Client: The target is a bacterial nuclear transport factor 2 family protein: MNKTLIRKFVDDVLVGKNRAALESYYNGDQYIQHNPLFSDGVSSLKQALTAAGQGASFGYDQVHMVLGEGNFVLVVSELKSPKGTSAAVYDLFRVENGKIAEHWDVVQEIPAKTEWKNTNGKF

The starting nanobody, numbered sequentially along its chain, is: QVQLVESGGGLVQAGGSLRLSCAASGFTVRYNNMAWYRQAPGKEREWVAAIFWIDFFTKYADSVKGRFTISRDNAKNTVYLQMNSLKPEDTAVYYCYVYIDDDYWGQGTQVTVSA

A model of the two together, with the target as the first chain:
Amino acid sequence: MNKTLIRKFVDDVLVGKNRAALESYYNGDQYIQHNPLFSDGVSSLKQALTAAGQGASFGYDQVHMVLGEGNFVLVVSELKSPKGTSAAVYDLFRVENGKIAEHWDVVQEIPAKTEWKNTNGKF
Amino acid sequence: QVQLVESGGGLVQAGGSLRLSCAASGFTVRYNNMAWYRQAPGKEREWVAAIFWIDFFTKYADSVKGRFTISRDNAKNTVYLQMNSLKPEDTAVYYCYVYIDDDYWGQGTQVTVSA
Repeated sequence: MNKTLIRKFVDDVLVGKNRAALESYYNGDQYIQHNPLFSDGVSSLKQALTAAGQGASFGYDQVHMVLGEGNFVLVVSELKSPKGTSAAVYDLFRVENGKIAEHWDVVQEIPAKTEWKNTNGKF
Repeated sequence: QVQLVESGGGLVQAGGSLRLSCAASGFTVRYNNMAWYRQAPGKEREWVAAIFWIDFFTKYADSVKGRFTISRDNAKNTVYLQMNSLKPEDTAVYYCYVYIDDDYWGQGTQVTVSA
């Protein structure tokens, strides 16, 4: 189903950094991107994920939550930098005919724990 | 109209330092993944360091970790590579890189580290 497909995509491509599998999840460049910093199309996504080379590829450290409703899947992930800074990443995907068709995201830096007003964090 | 212009290369003795600059025009460095690559004579171009569109994430090749630092100055639209504890193995042409709608490379700046 759609959640299983998107979970597999995130685990293969974004957590596992298997960029060679990327295109199998898309119907070519028929991919609509809503992050204003990226172009439409899987070709642009592939370049963005590999822009710094193999050792520097953008990727998530952990998936915390996957939620589905109809053709839409929301993935909540954690991204850590080499400097120990973390971000929460919310990715919304629309699936069409078993392929990723559309994507939205929100990325927010997680403040240092000393700044937290609660103990729950972003996950 | 996208341009990347590297500067700051030169000859330096082992153990020395250099700071490379990459002045960018035609796009905003703050919102784009940027990287430094290098190419030694007779070798393939290799990745050195990256700074991501998420403004606090940087990554380094194992060979330069702890010695090199990538940074950017958004007001000057410029990316830097601070290179400390230089070794003869760091001798190469260093290239600034960005992908926007295509790959864009600077012309390169030569770094030569003498023993």

Consultant: The structures, and whether each change helps or hurts binding, come from computation and have not been checked by measurement.

Client: The first design is F57M. In the binder's CDR2, F57 rests against target L79, K80 and A87. What happens?

Consultant: Predicted binding is essentially unchanged, so the starting design remains the reference. M57 keeps target L79 and trades the other contacts for F58. A flexible hydrophobic chain seems an adequate substitute for the ring here.

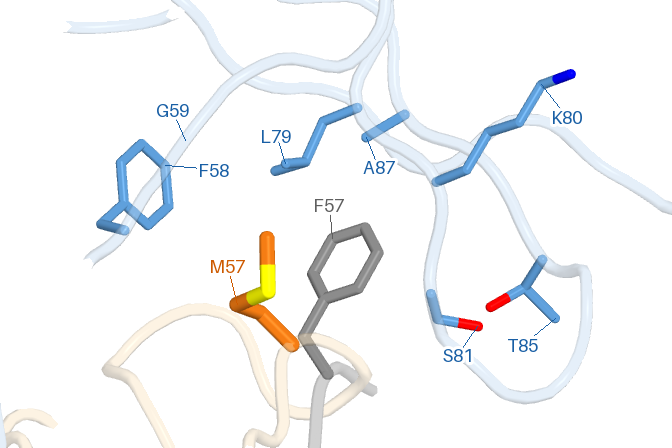
F57M near target F58, L79, K80 and A87, with the old side chain gray, the new one orange and target residues blue. Throughout, dashed lines are the polar contacts of just the one model drawn; only those that persist from model to model count as bonds in the text.

Client: What about I100L in CDR3, where the isoleucine has no consistent contact with the target?

Consultant: It is predicted to be tolerated, with no real gain, and is not kept. Leucine makes no lasting contact either, so the interface probably has little means of telling these isomers apart.

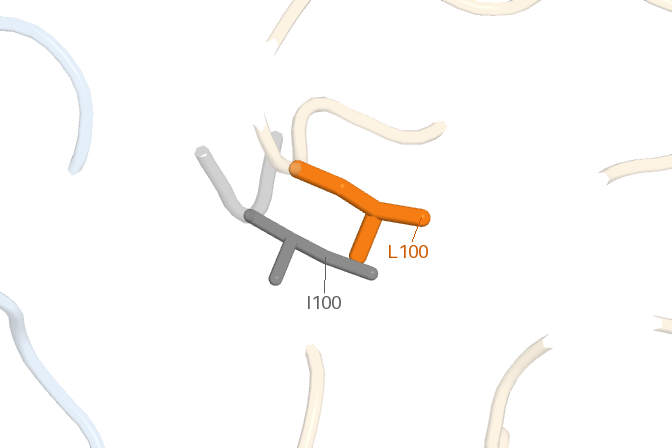
I100L, with no target residue close enough to be drawn.

Client: In CDR1, Y31 lies against target L37. How does Y31S fare?

Consultant: Predicted affinity rises, and this becomes the reference. S31 still touches L37, and binder R30 joins it. Binder N33 gains a hydrogen bond to the target's T50 backbone and Y37 packs against target G53, while binder W53 loses target F58 and Y99 loses Q47. The smaller side chain may let the loop settle differently.

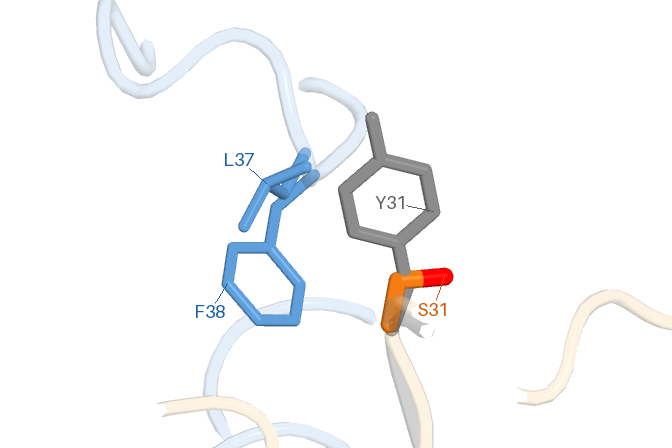
Y31S beside target L37 and F38, with the old binder laid onto the new pose.

Client: Next is F52R in CDR2. The phenylalanine covers target A56, S57 and F58.

Consultant: Predicted binding is far weaker, and we keep the reference. The variant cannot be placed reliably on the target, so its contacts are unknown. Arginine likely brings a charge into a largely nonpolar patch that suits a flat ring.

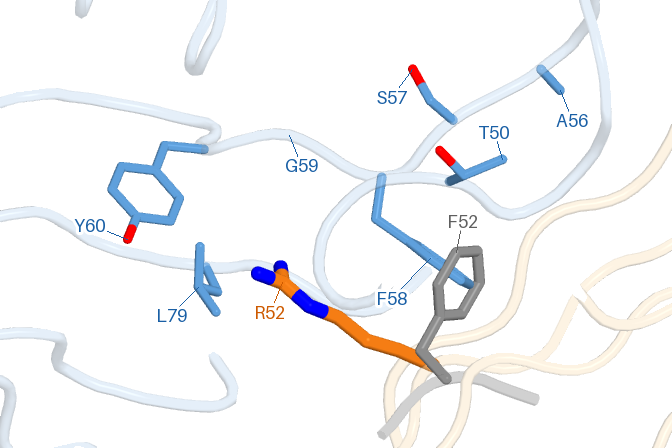
F52R with target A56, S57 and F58 among the surrounding residues.

Client: And A35M, at the end of CDR1, where the alanine meets target A52?

Consultant: That is predicted to destabilize the complex, so A35 stays. No dependable binding arrangement emerges. Two alanines in contact suggest a narrow space, which methionine may overfill.

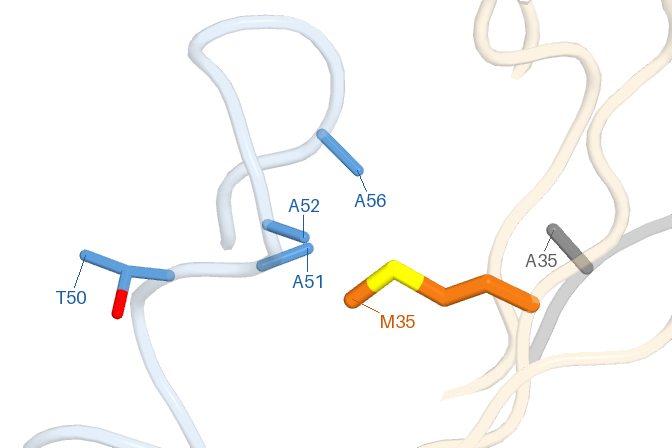
A35M near target T50, A51, A52 and A56.

Client: Consider F52W+I54L+F56Q, all in CDR2. F52 touches target A56, S57 and F58, I54 touches F58 and V107, and F56 touches A87 and E109.

Consultant: Predicted affinity falls sharply, and the set is dropped. The position of the binder becomes uncertain. A larger ring, a differently branched chain and a polar amide could each disturb the packing, but their effects cannot be separated.

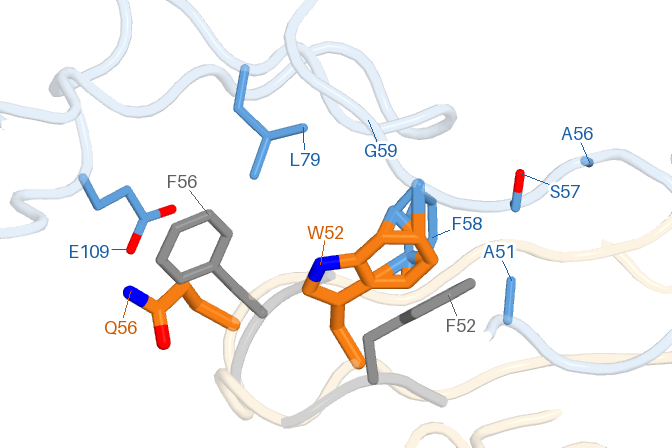
F52W and F56Q near target A56, S57, F58 and E109.

Client: What does S31F do? The serine currently contacts target L37.

Consultant: The design is predicted to bind more weakly, so serine remains. F31 also touches L37. Elsewhere, binder K59 gains target A56, but framework W47 loses its hydrogen bond to the target's A52 backbone. Both tyrosine and phenylalanine trail serine, which suggests that aromatic bulk is unhelpful here, even beside a leucine.

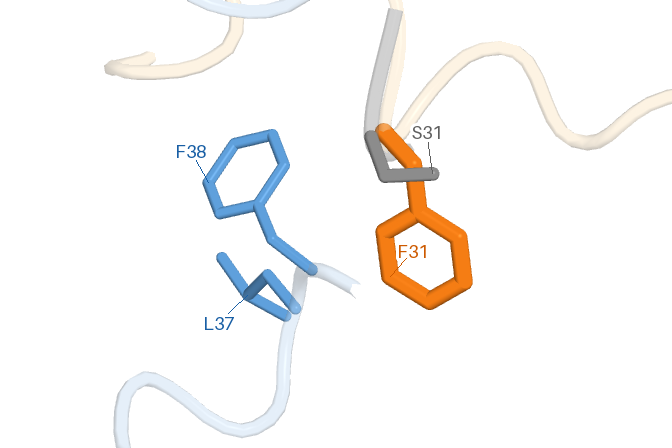
S31F next to target L37 and F38.

Client: At the base of CDR3, Y97 presses against target A52. What about Y97G?

Consultant: Predicted binding is stronger, making this the reference. G97 only grazes A52. Binder N33 now packs against target T50 and A51, and Y37 hydrogen bonds to the target's G55 backbone, although binder A35 loses its contact with A52 and W47 its hydrogen bond there. Removing the ring plausibly makes room for this target loop to sit against other binder residues.

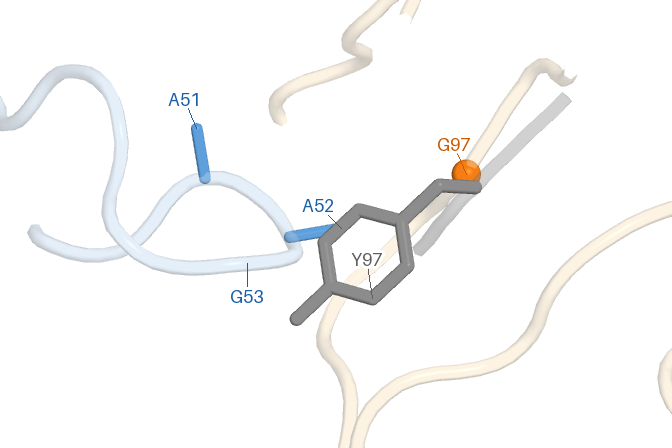
Y97G beside target A51, A52 and G53.

Client: Then D103E in CDR3. The aspartate touches target A52 and hydrogen bonds to the G53 backbone.

Consultant: Predicted affinity falls, and D103 is retained. Glutamate preserves the hydrogen bond but loses the A52 contact. The charge is the same, so the extra length probably spoils a close fit.

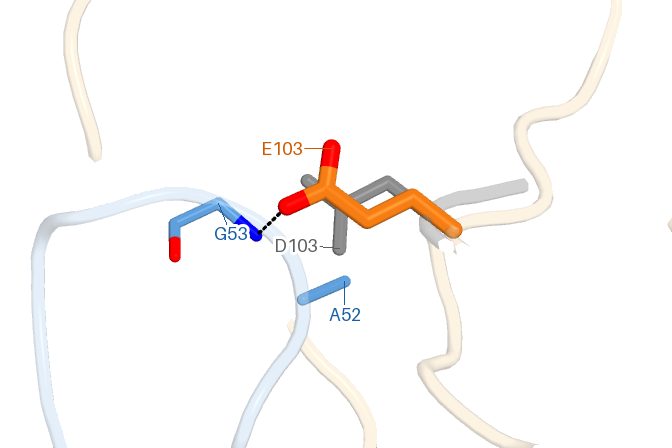
D103E with target A52 and G53.

Client: How about I54H+F56Y+Y99R? In CDR2, I54 contacts target F58 and V107, and F56 contacts A87 and E109. In CDR3, Y99 lies against target Q47 and T50.

Consultant: Together they are predicted to be damaging, and the reference stands. Y56 adds hydrogen bonds to target T85 and S86, and R99 bonds to T50 while reaching A52 and Q54. However, H54 loses target F58, binder W53 loses L37, N33 loses its packing against T50, and N32 loses its hydrogen bond to Q47. The new bonds apparently do not repay those losses, though no single substitution can be blamed.

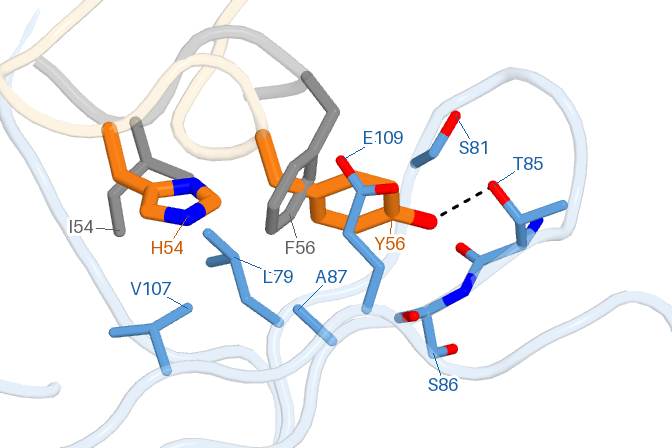
F56Y and I54H near target T85, S86, A87, V107 and E109.

Client: Next comes F52Q+Y99N+I100R. F52 sits on target A56, S57 and F58, Y99 on Q47 and T50, and I100 just brushes Q47.

Consultant: This design is predicted to bind much more weakly and is set aside. There is no trustworthy complex to inspect. Exchanging two contacting rings for amides may remove too much packing surface, and the arginine's contribution is unknown.

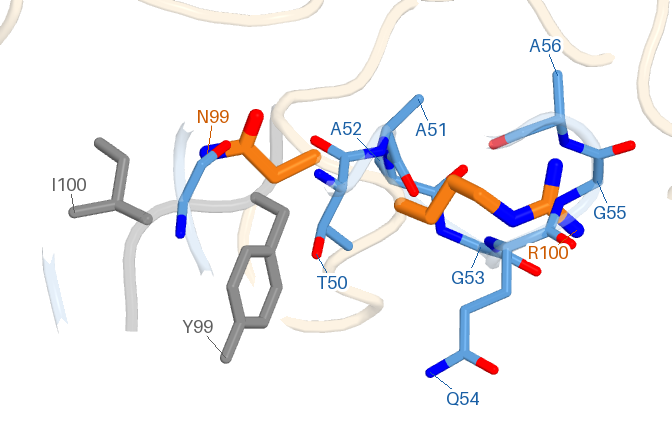
Y99N and I100R near target Q47 and T50, with the variant laid onto the earlier design's pose.

Client: What if only that tyrosine changes, with Y99L at the contact with target Q47 and T50?

Consultant: Predicted binding is much weaker, so Y99 stays. Leucine touches target A52 instead, and binder N33 loses its hydrogen bond to the T50 backbone along with its packing against T50 and A51. The tyrosine seems to support its neighbour's contacts as well as making its own, which hydrophobicity alone does not achieve.

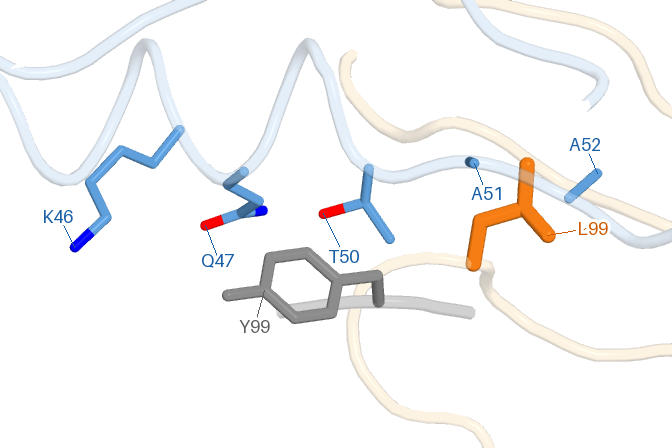
Y99L with target Q47, T50, A51 and A52.

Client: Take S31F+N33L+F57G. S31 is in marginal contact with target L37 and F38. N33 hydrogen bonds to the backbone of target Q47, A48 and T50 and touches T50 and A51. F57 rests on target F58 and L79.

Consultant: The combination is predicted to destabilize the complex severely and is not adopted. Its placement is unresolved. Leucine cannot make asparagine's side-chain hydrogen bonds, glycine leaves no side chain to pack, and S31F was already unfavorable in an earlier background. All three may contribute.

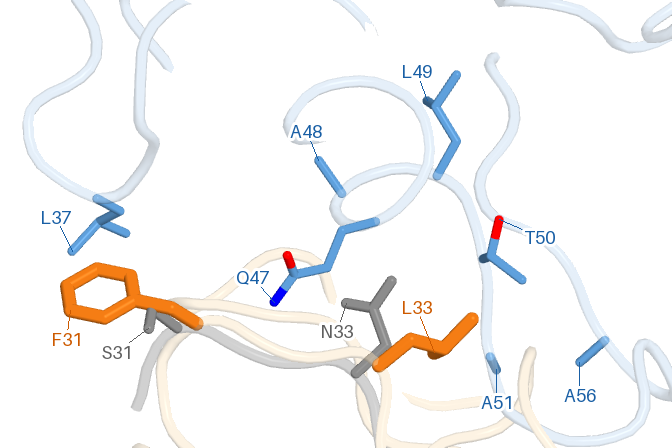
N33L and S31F near target L37, Q47, A48 and T50, with the variant laid onto the earlier design's pose.

Client: What about F57M on the present reference, where F57 contacts target F58 and L79?

Consultant: Here it is predicted to be advantageous, and it joins Y31S and Y97G in the reference. M57 keeps both contacts and adds target G59 and Y60, while binder I54 gains L79. The same substitution was neutral in the starting design, so the intervening changes may have positioned CDR2 where a flexible chain can reach more surface.

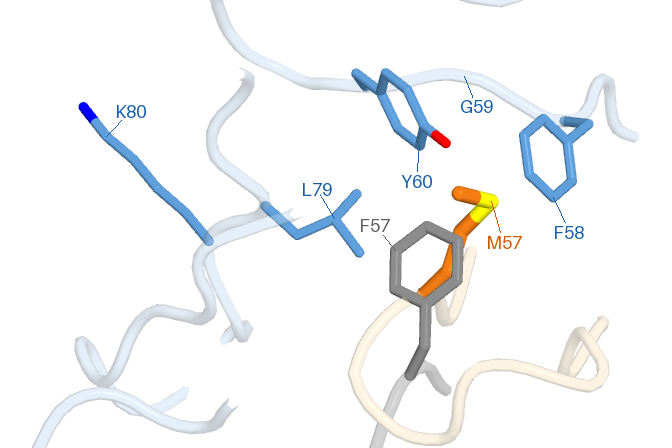
F57M among target F58, G59, Y60, L79 and K80.

Client: In CDR3, V98 makes only glancing contact with target A52. How does V98K do?

Consultant: Predicted affinity drops steeply, and valine is kept. No credible binding arrangement is found, and so light a contact does not explain the loss. Valine may support the base of CDR3, where a long charged chain could be disruptive.

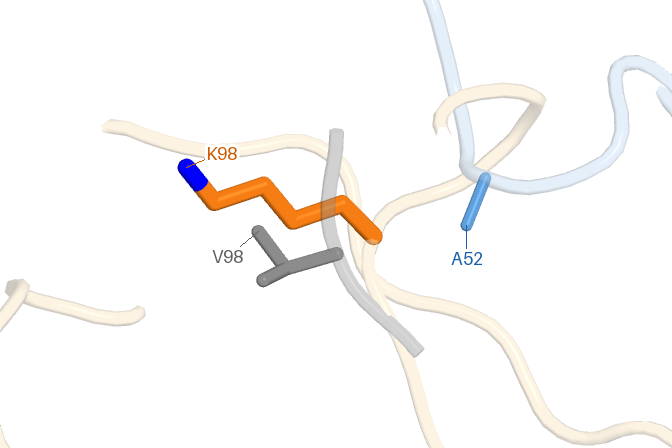
V98K near target A52, with the variant laid onto the earlier design's pose.

Client: And N32E in CDR1? The asparagine hydrogen bonds to target Q47.

Consultant: Predicted binding is weaker, leaving the reference unchanged. E32 still bonds to Q47, so the contacts offer no clear explanation. The added charge or length may carry a cost.

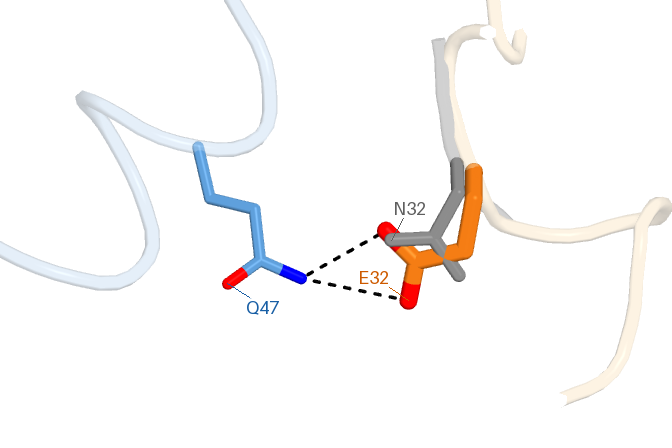
N32E beside target Q47.

Client: Now W53V in CDR2. The tryptophan contacts target L37, F38, A48 and F58, and hydrogen bonds to the A48 backbone.

Consultant: It is predicted to be highly damaging, so W53 remains. Valine keeps target L37 and F38 but loses A48, F58 and the hydrogen bond. Binder F56 gains target V107, but S31 loses L37, Y37 loses its packing against A52, and I54 loses L79. Tryptophan probably matters both for spanning this hydrophobic patch and for its ring NH, a donor that valine lacks.

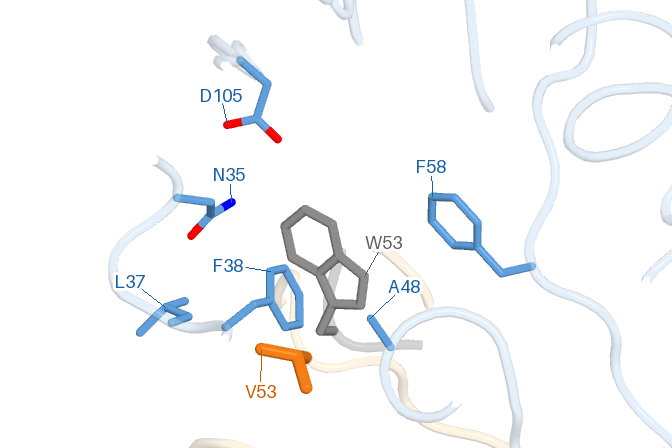
W53V with target L37, F38, A48 and F58.

Client: What of A35Y+F52V+I100E? A35 lightly touches target A51 and A52, F52 lies across A51, A56, S57 and F58, and I100 skims Q47.

Consultant: Predicted affinity falls a long way, and none of these is carried forward. The binder has no well-defined position. Crowding at 35 would agree with A35M, and losing the ring at 52 with F52R, but neither is isolated here.

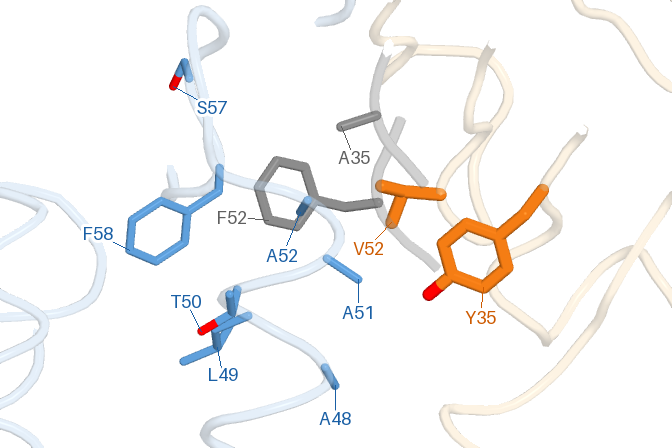
F52V and A35Y near target A51, A52, S57 and F58.

Client: How does F56I+T58V+D101G fare? In CDR2, F56 touches target L79, A87 and E109, and T58 is just within reach of P82. In CDR3, D101 has no persistent target contact.

Consultant: The design is predicted to bind more tightly and becomes the reference. I56 keeps the old contacts and adds target K80 and S86, V58 settles against P82, and G101 faintly touches Q47. Isoleucine may fit these target strands better, and replacing threonine's hydroxyl with a methyl should suit proline's nonpolar ring. The credit belongs to the set, since none was tried alone.

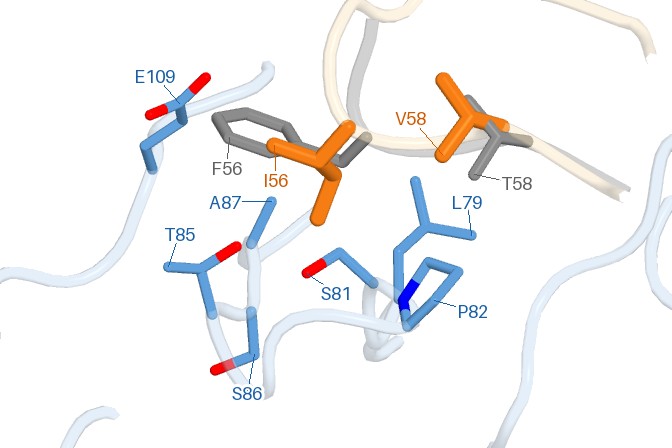
F56I and T58V near target L79, P82, S86, A87 and E109.

Client: Which design is best overall?

Consultant: That last one, carrying Y31S+F56I+M57's parent change F57M+T58V+Y97G+D101G. Its predicted binding is far stronger than the starting design's, and its interface is modelled with confidence. Its sequence is: QVQLVESGGGLVQAGGSLRLSCAASGFTVRSNNMAWYRQAPGKEREWVAAIFWIDIMVKYADSVKGRFTISRDNAKNTVYLQMNSLKPEDTAVYYCGVYIGDDYWGQGTQVTVSA

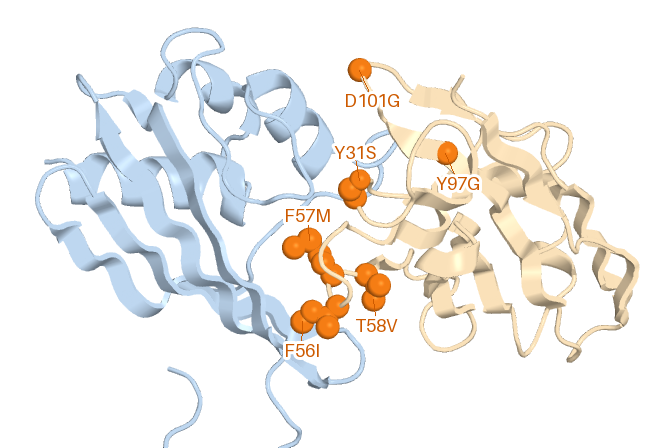
The whole final complex, with the target pale blue, the binder pale orange and the side chains that differ from the start as orange spheres.

Client: So what does this target want from a binder?

Consultant: The predictions favor a hydrophobic CDR2. Binder F52 covers target A51 and A56 through F58, while W53 meets F38, A48 and F58. Beside these rings, nonaromatic I54, I56, M57 and V58 cover the target surface around F58, L79, P82, A87 and V107, although only M57 has support from a single substitution.

They also favor polar partners for the target stretch from Q47 to G55. Binder N32 bonds to the Q47 side chain, and N33, Y37 and D103 bond to backbone groups, with Y99 resting against Q47 and T50. Small residues are preferred at binder positions 31, 35 and 97, probably because they leave the target room to sit close.

The changes to avoid are bulk at those small positions, loss of the rings at binder 52, 53 or 99, lysine at 98, and glutamate at 32 or 103. Extra hydrogen bonds do not guarantee stronger predicted binding, and a neutral substitution can deserve another look once the rest of the interface has changed.